The target is a YafQ family toxin from a bacterial type II toxin-antitoxin system. The site is a largely helical surface, bordered by loops and the N-terminal strand, where charged and hydrophobic side chains lie close together. The binder is a 123-residue nanobody. All structures and outcomes here are computed predictions, untested by experiment.

Target sequence: MMRIVQPSLFKKDVKRMRKRGKDLEKLKVVIQHLVAGDTLPVRNKDHALSGNWAGWRDCHIEPDWLLLYQVTEEALILGRTGTHADLF

Starting binder sequence: EVQLVESGGGLVQPGGSLRLSCAASGFNFSNYFMSWVRQAPGKGLEWIGRIFNEPTKNYNPSLESLVTISRDNSKNTLYLQMNSLRAEDTATYYCARVDILYFSYGGGKYDYWGQGTTVTVSS

Co-folded model of the target and the binder:
Amino acid sequence: MMRIVQPSLFKKDVKRMRKRGKDLEKLKVVIQHLVAGDTLPVRNKDHALSGNWAGWRDCHIEPDWLLLYQVTEEALILGRTGTHADLF
Amino acid sequence: EVQLVESGGGLVQPGGSLRLSCAASGFNFSNYFMSWVRQAPGKGLEWIGRIFNEPTKNYNPSLESLVTISRDNSKNTLYLQMNSLRAEDTATYYCARVDILYFSYGGGKYDYWGQGTTVTVSS
């Protein structure tokens, strides 16, 4: 089983999105797919990042709601979640 | 609405076997980690095990030889097979959906619980 790593910043991001009234079920569904090793649907616009985020991936929960994550051989690392303005 | 409904509890003699079922609805069952948890009378919750798919399962080490967790995604049903039952296995057994947002190896949370089914092991 792939380990799931949830840093404290990710947990704070989730609290913020919940407080904004976002539907956390959408986020949970995407994370479950990643844990299963599934290819994400096209609508999630999953892609690799560059620059300061090299080695990380970006996928969209909604058009302006992102999940930044990394997959290693040992772990799924949930780095950040939020709007583009929140994260960049 | 997410619903989890356990069934299959009852009275069983020591040394016996029992299979519990948990019917799930209101969510895409195959995409979620599920757990079995039990609570003996007057005691706290005791984690039994967790499953996502067959190669992705984990058991409480103290129970691993006595239980098998399985699922049938086509029937949206989670199962707990228990063997060699003892009086100390008397408890209410719950299925629960893992909250992946707060998952950790040292512990975690469940976002939805069933009502439980009671197993009594007595001669």

Numbering is sequential along each chain and follows no antibody scheme. The binder's three binding loops, CDR1, CDR2 and CDR3, all reach the target. Each round alters the running best, which is initially the starting design.

## Round 1: N31T

N31T in the binder, when compared with the running best, produces about equivalent predicted binding. In CDR1, Asn31 only grazes target Gln32 and His33. Threonine rests against target Val29, plausibly through its methyl group, and makes a backbone hydrogen bond to Gln32. Elsewhere, binder Arg50 gains contact with target Met1, while binder Leu101 loses target Leu24. Gains and losses may cancel, and the change is not kept.

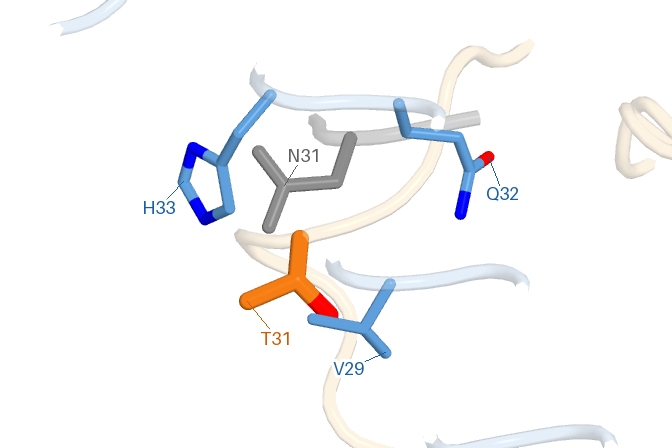
N31T beside target Val29, Gln32 and His33, with the old side chain gray, the new one orange and target residues blue. Here and below, any dashes link polar atoms that lie close in one sampled model; the description keeps to bonds found in a majority of the models.

## Round 2: N31H and D111H

The N31H and D111H variant is predicted to bind far less tightly than the running best. Asp111 in CDR3 forms a salt bridge with target Lys28, although it also lies near the like-charged Glu25. Histidine removes that negative charge, while the other change enlarges lightly engaged Asn31. The variant cannot be placed reliably on the target, and the two effects cannot be separated.

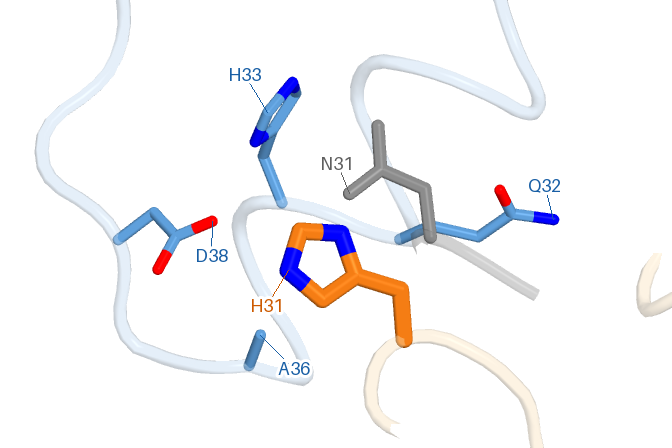
N31H with target Gln32, His33, Ala36 and Asp38.

## Round 3: D99Y and Y102D

The mutant carrying D99Y and Y102D is classed as strongly reducing predicted affinity. In CDR3, Asp99 pairs with target Lys28, and Tyr102 hydrogen-bonds to target Arg18. No dependable arrangement emerges for the mutant. Tyrosine cannot supply the salt bridge, and aspartate may be too short to reach the arginine, so either change could contribute.

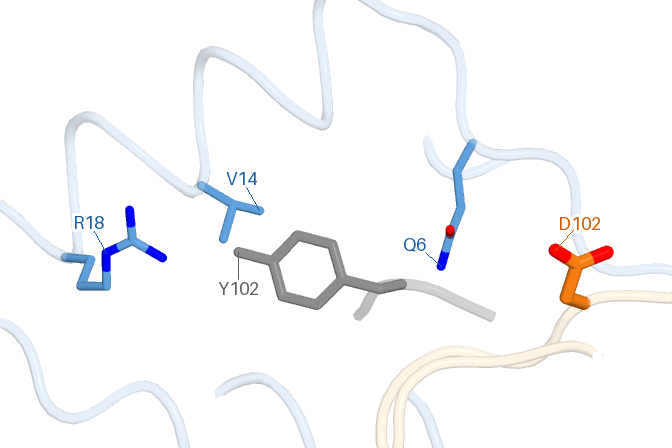
Y102D, overlaid on the earlier design's pose, with target Gln6, Val14 and Arg18.

## Round 4: T56F

In silico, the T56F variant's affinity declines relative to the running best. Thr56 in CDR2 has no consistent target contact at this stage, and with phenylalanine the binder's placement becomes uncertain. No lost contact explains the decline, though a bulky ring may fit the loop poorly.

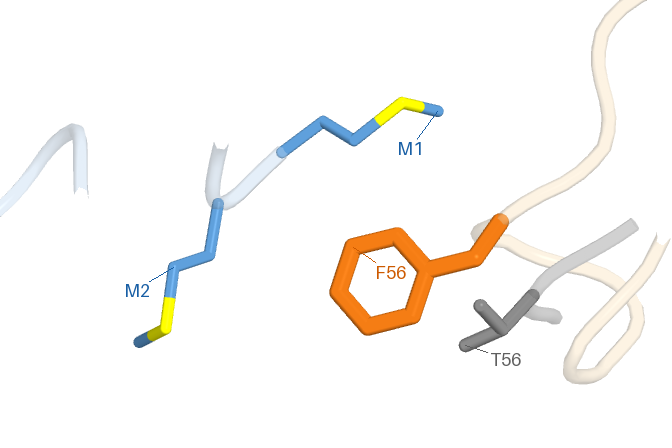
T56F with target Met1 and Met2.

## Round 5: D99E

For D99E, predicted binding moves in neither direction. The longer glutamate preserves the salt bridge to target Lys28, and binder Tyr32 settles against target Glu25. However, binder Arg97 and Asp111 lose their bridges to target Glu25 and Lys28, respectively, and binder Leu101 leaves target Leu24. Either acid appears acceptable at position 99, and the starting design remains the running best.

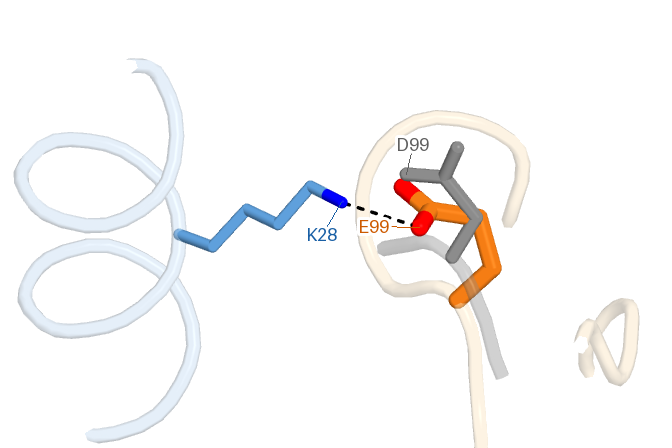
D99E with target Lys28.

## Round 6: F33H

F33H produces looser predicted binding than the running best. Phe33 in CDR1 lies against target Val35, a pairing of two nonpolar side chains. The histidine variant has no well-defined position on the target. Its smaller, more polar ring probably makes a poorer cover for this hydrophobic spot.

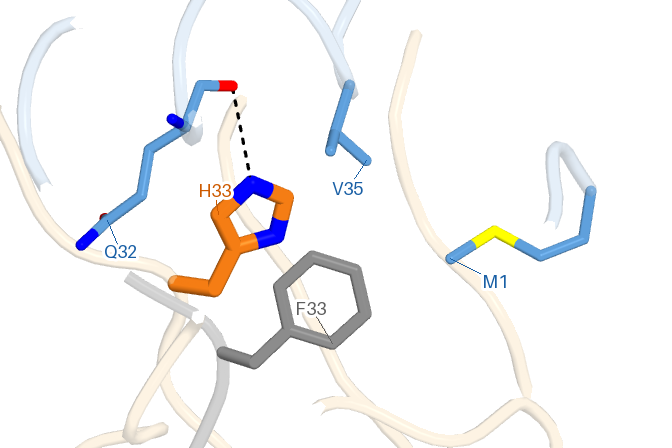
F33H with target Met1, Gln32 and Val35.

## Round 7: Y105P

The Y105P variant is predicted to bind more tightly than the running best. Tyr105 in CDR3 contacts target Met1 and Arg3 and hydrogen-bonds to the backbone of Met2. Proline keeps only the Arg3 contact, and binder Leu101 loses target Leu24, so the contacts do not explain the gain. Proline restricts backbone motion and may steady a useful loop shape. This variant becomes the running best.

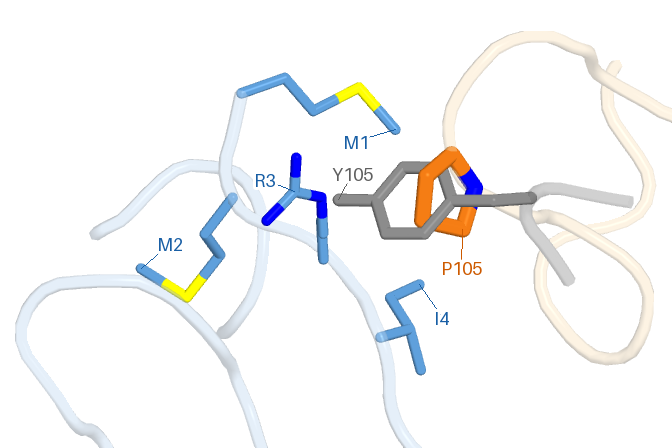
Y105P with target Met1, Met2, Arg3 and Ile4.

## Round 8: I100E

I100E falls in the strongly affinity-reducing class, according to the prediction. Ile100 in CDR3 nestles among target Ile4, Lys28, Ile31, Gln32 and Val35. With glutamate, no trustworthy complex is obtained. Burying a carboxylate in such hydrophobic surroundings means stripping away its water, a cost that the nearby lysine probably cannot repay.

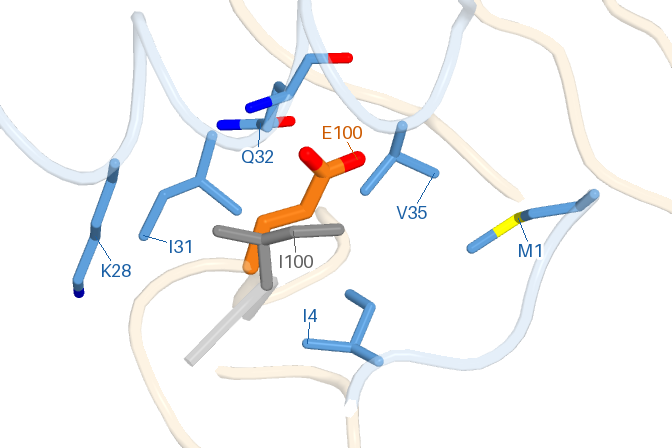
I100E, overlaid on the earlier design's pose, with target Met1, Ile4, Lys28, Ile31, Gln32 and Val35.

## Round 9: R97Y

The computed affinity of the R97Y variant drops far below that of the running best. Arg97, at the base of CDR3, forms a salt bridge with target Glu25. Tyrosine lacks the charge, and the variant's placement is unresolved. Because round 5 loses this bridge with little consequence, the ring may also disturb the loop itself.

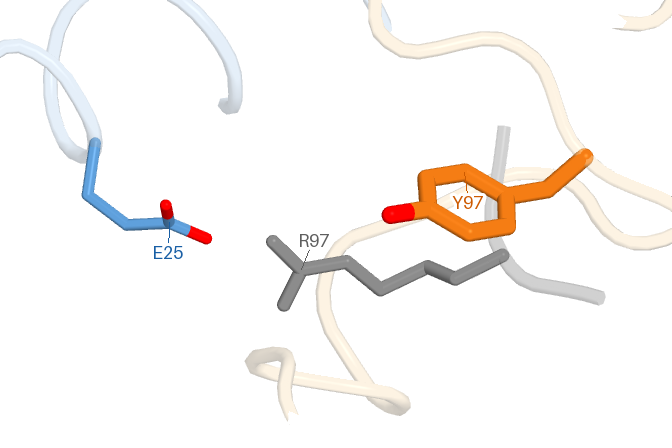
R97Y with target Glu25.

## Round 10: R97G and L101D

With R97G and L101D, predicted binding moves sharply downward. Glycine removes the side chain that pairs with target Glu25 and may loosen CDR3. In the same loop, Leu101 leans on target Lys28 and makes a backbone hydrogen bond to target Gln6. Aspartate could attract the lysine's charged tip but offers little to its hydrocarbon stem. No reliable structure results, and the loss belongs to the pair.

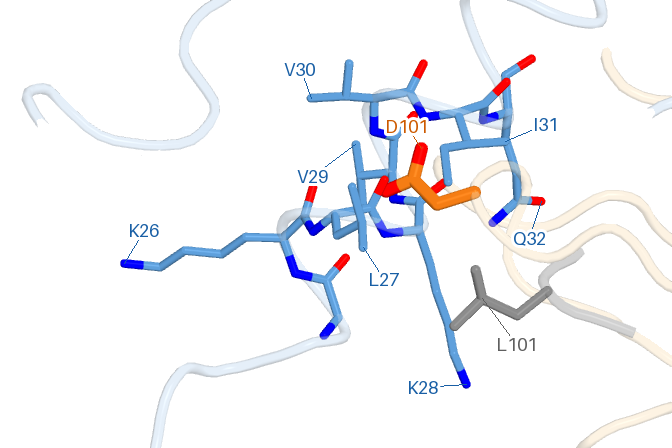
L101D, overlaid on the earlier design's pose, with target residues Glu25 through Gln32.

## Round 11: I100L and F103Y

Together, I100L and F103Y produce looser modelled binding than the running best. Both original CDR3 residues touch target Ile4. Leucine moves the branch point of the side chain, and tyrosine adds a hydroxyl to a ring with a nonpolar partner. The new contacts are uncertain, but a decline after such conservative changes suggests a close fit at one or both positions.

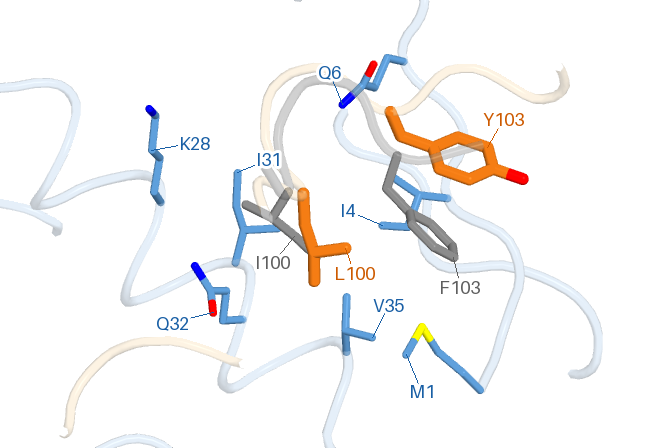
I100L and F103Y with target Met1, Ile4, Gln6, Lys28, Ile31, Gln32 and Val35.

## Round 12: N31H and Y102R

The N31H and Y102R variant is expected to bind less tightly than the running best. Binder Asn31 now rests on target Val29, and histidine does the same. Binder Tyr102 now only brushes target Gln6, as does arginine. These matching contacts leave the decline unexplained.

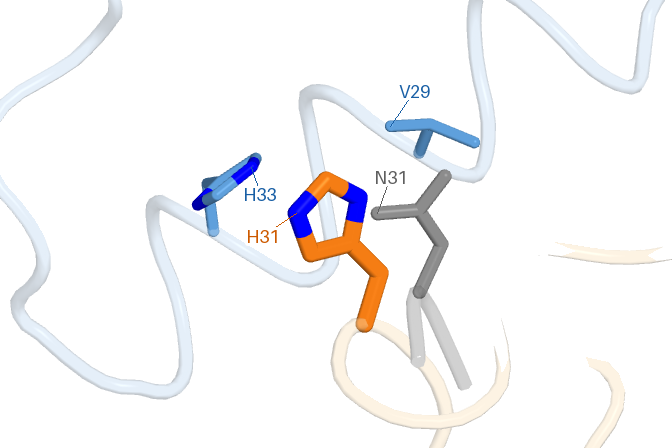
N31H with target Val29 and His33.

## Round 13: T56W and N58I

The combination of T56W and N58I is classed as greatly lowering predicted affinity. In CDR2, Thr56 now sits against target Ala36, and Asn58 skims target Met1. The variant finds no convincing position. Tryptophan may be too large, consistent with phenylalanine in round 4, but isoleucine could share the responsibility.

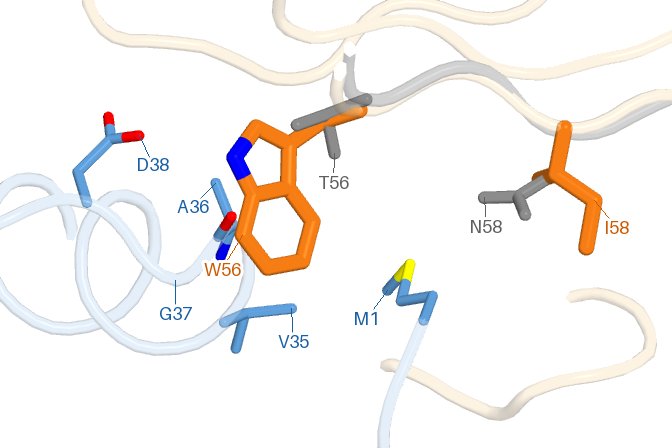
T56W and N58I, overlaid on the earlier design's pose, with target Met1, Val35, Ala36, Gly37 and Asp38.

## Round 14: Y32H and I100L

In silico, the affinity of the Y32H and I100L variant declines from the running best. Tyr32 in CDR1 hydrogen-bonds to target Glu25 and lies against Gln32, and the shorter histidine may not span both. The new geometry is uncertain. Leucine at binder position 100 accompanies a decline here and in round 11, although neither round isolates it.

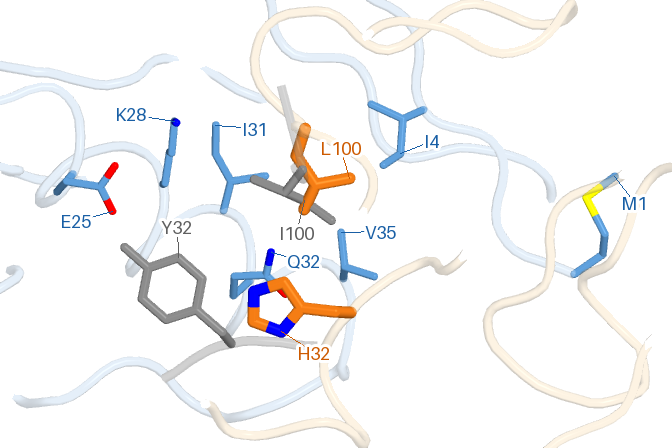
Y32H and I100L with target Met1, Ile4, Glu25, Lys28, Ile31, Gln32 and Val35.

## Round 15: N28T and P55R

With N28T and P55R, predicted binding moves sharply upward. Position 28 in CDR1 makes no lasting target contact as either residue. Pro55 in CDR2 makes none either, but arginine forms a salt bridge with target Asp38, in the loop just beyond the helix. This new charge pair is the likeliest explanation, although P55R is not tested alone. Both changes join Y105P in the running best.

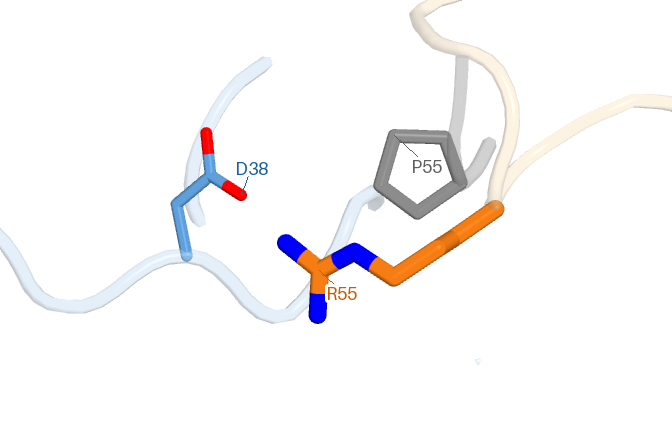
P55R with target Asp38.

## Round 16: F33H and F103I

F33H with F103I produces far looser predicted binding than the running best. Binder Phe33 now covers target Gln32, Val35 and Ala36 and makes a backbone hydrogen bond to Gln32, while binder Phe103 meets target Ile4. The variant cannot be positioned with confidence. Histidine is already unfavorable alone in round 6, and isoleucine may lack the reach of the ring it replaces.

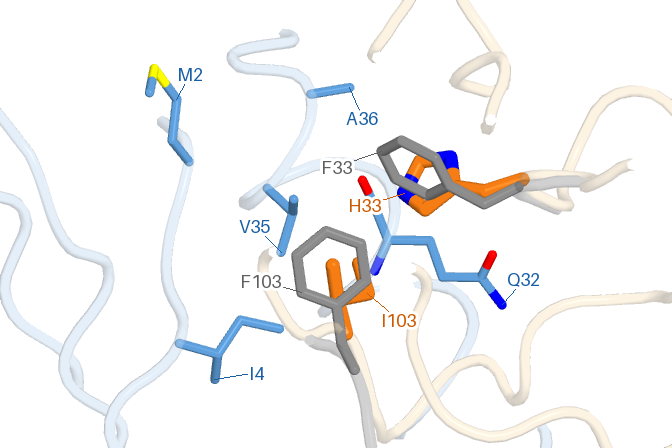
F33H and F103I, overlaid on the earlier design's pose, with target Met2, Ile4, Gln32, Val35 and Ala36.

## Round 17: I100S and L101E

The I100S and L101E variant is predicted to bind much less tightly than the running best. Serine is small and polar for the space among target Ile4, Ile31 and Val35, and glutamate replaces the leucine lying along target Lys28. No clear binding mode emerges. As in rounds 8 and 10, losing nonpolar surface from this part of CDR3 is a plausible cause.

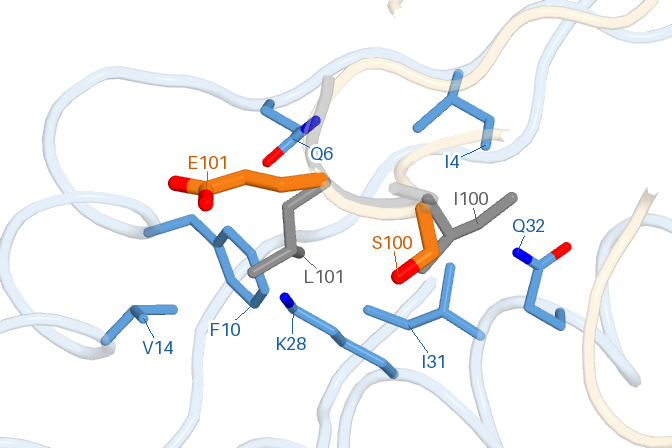
I100S and L101E with target Ile4, Gln6, Phe10, Val14, Lys28, Ile31 and Gln32.

## Round 18: Y32T and D99A

The mutant with Y32T and D99A is predicted to be strongly affinity-reducing. Binder Tyr32 hydrogen-bonds to target Glu25 and contacts Val29 and Gln32, while binder Asp99 pairs with target Lys28. Threonine is probably too short to stand in for tyrosine, and alanine has no charge. The complex is poorly defined, and either loss could matter.

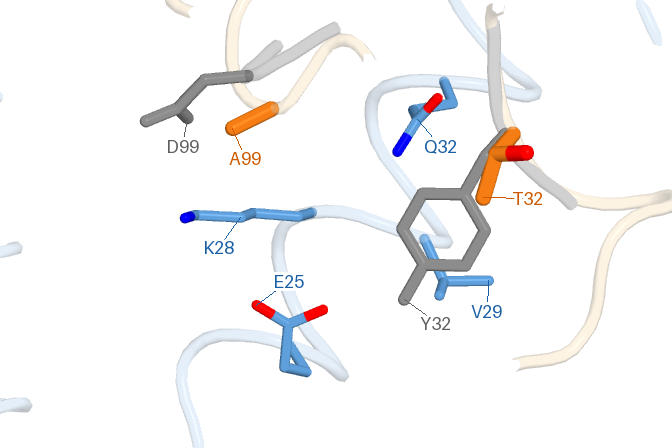
Y32T and D99A, overlaid on the earlier design's pose, with target Glu25, Lys28, Val29 and Gln32.

## The resulting design

The best design overall carries N28T, P55R and Y105P. Its predicted binding is far better than that of the start, and its interface is modelled with moderate confidence.

Final binder sequence: EVQLVESGGGLVQPGGSLRLSCAASGFTFSNYFMSWVRQAPGKGLEWIGRIFNERTKNYNPSLESLVTISRDNSKNTLYLQMNSLRAEDTATYYCARVDILYFSPGGGKYDYWGQGTTVTVSS

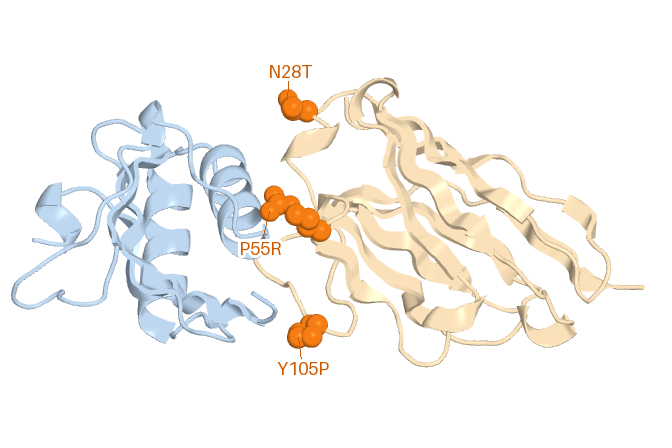
The final complex, with the target pale blue, the binder pale orange and side chains that differ from the start as orange spheres.

The predictions favor a hydrophobic center. Binder Ile100 fits among target Ile4, Ile31 and Val35, flanked by binder Leu101 on target Lys28 and binder Phe103 on target Ile4. The binder's Phe33 and Phe52 rings cover the end of the target helix around Ala36.

Around that center, they favor complementary polar groups: binder Tyr32 and Arg97 for target Glu25, an acid at binder position 99 for target Lys28, and probably arginine at binder position 55 for target Asp38. Proline is preferred to tyrosine at binder position 105, perhaps for loop shape.

On the binder, the predictions disfavor a negative charge at position 100, histidine at 33, tyrosine at 97 and bulky aromatics at 56. With less certainty, since the changes come in pairs, they also argue against reshaping Ile100, placing an acid at 101, shortening Tyr32, replacing Phe103 or removing the charge at 99.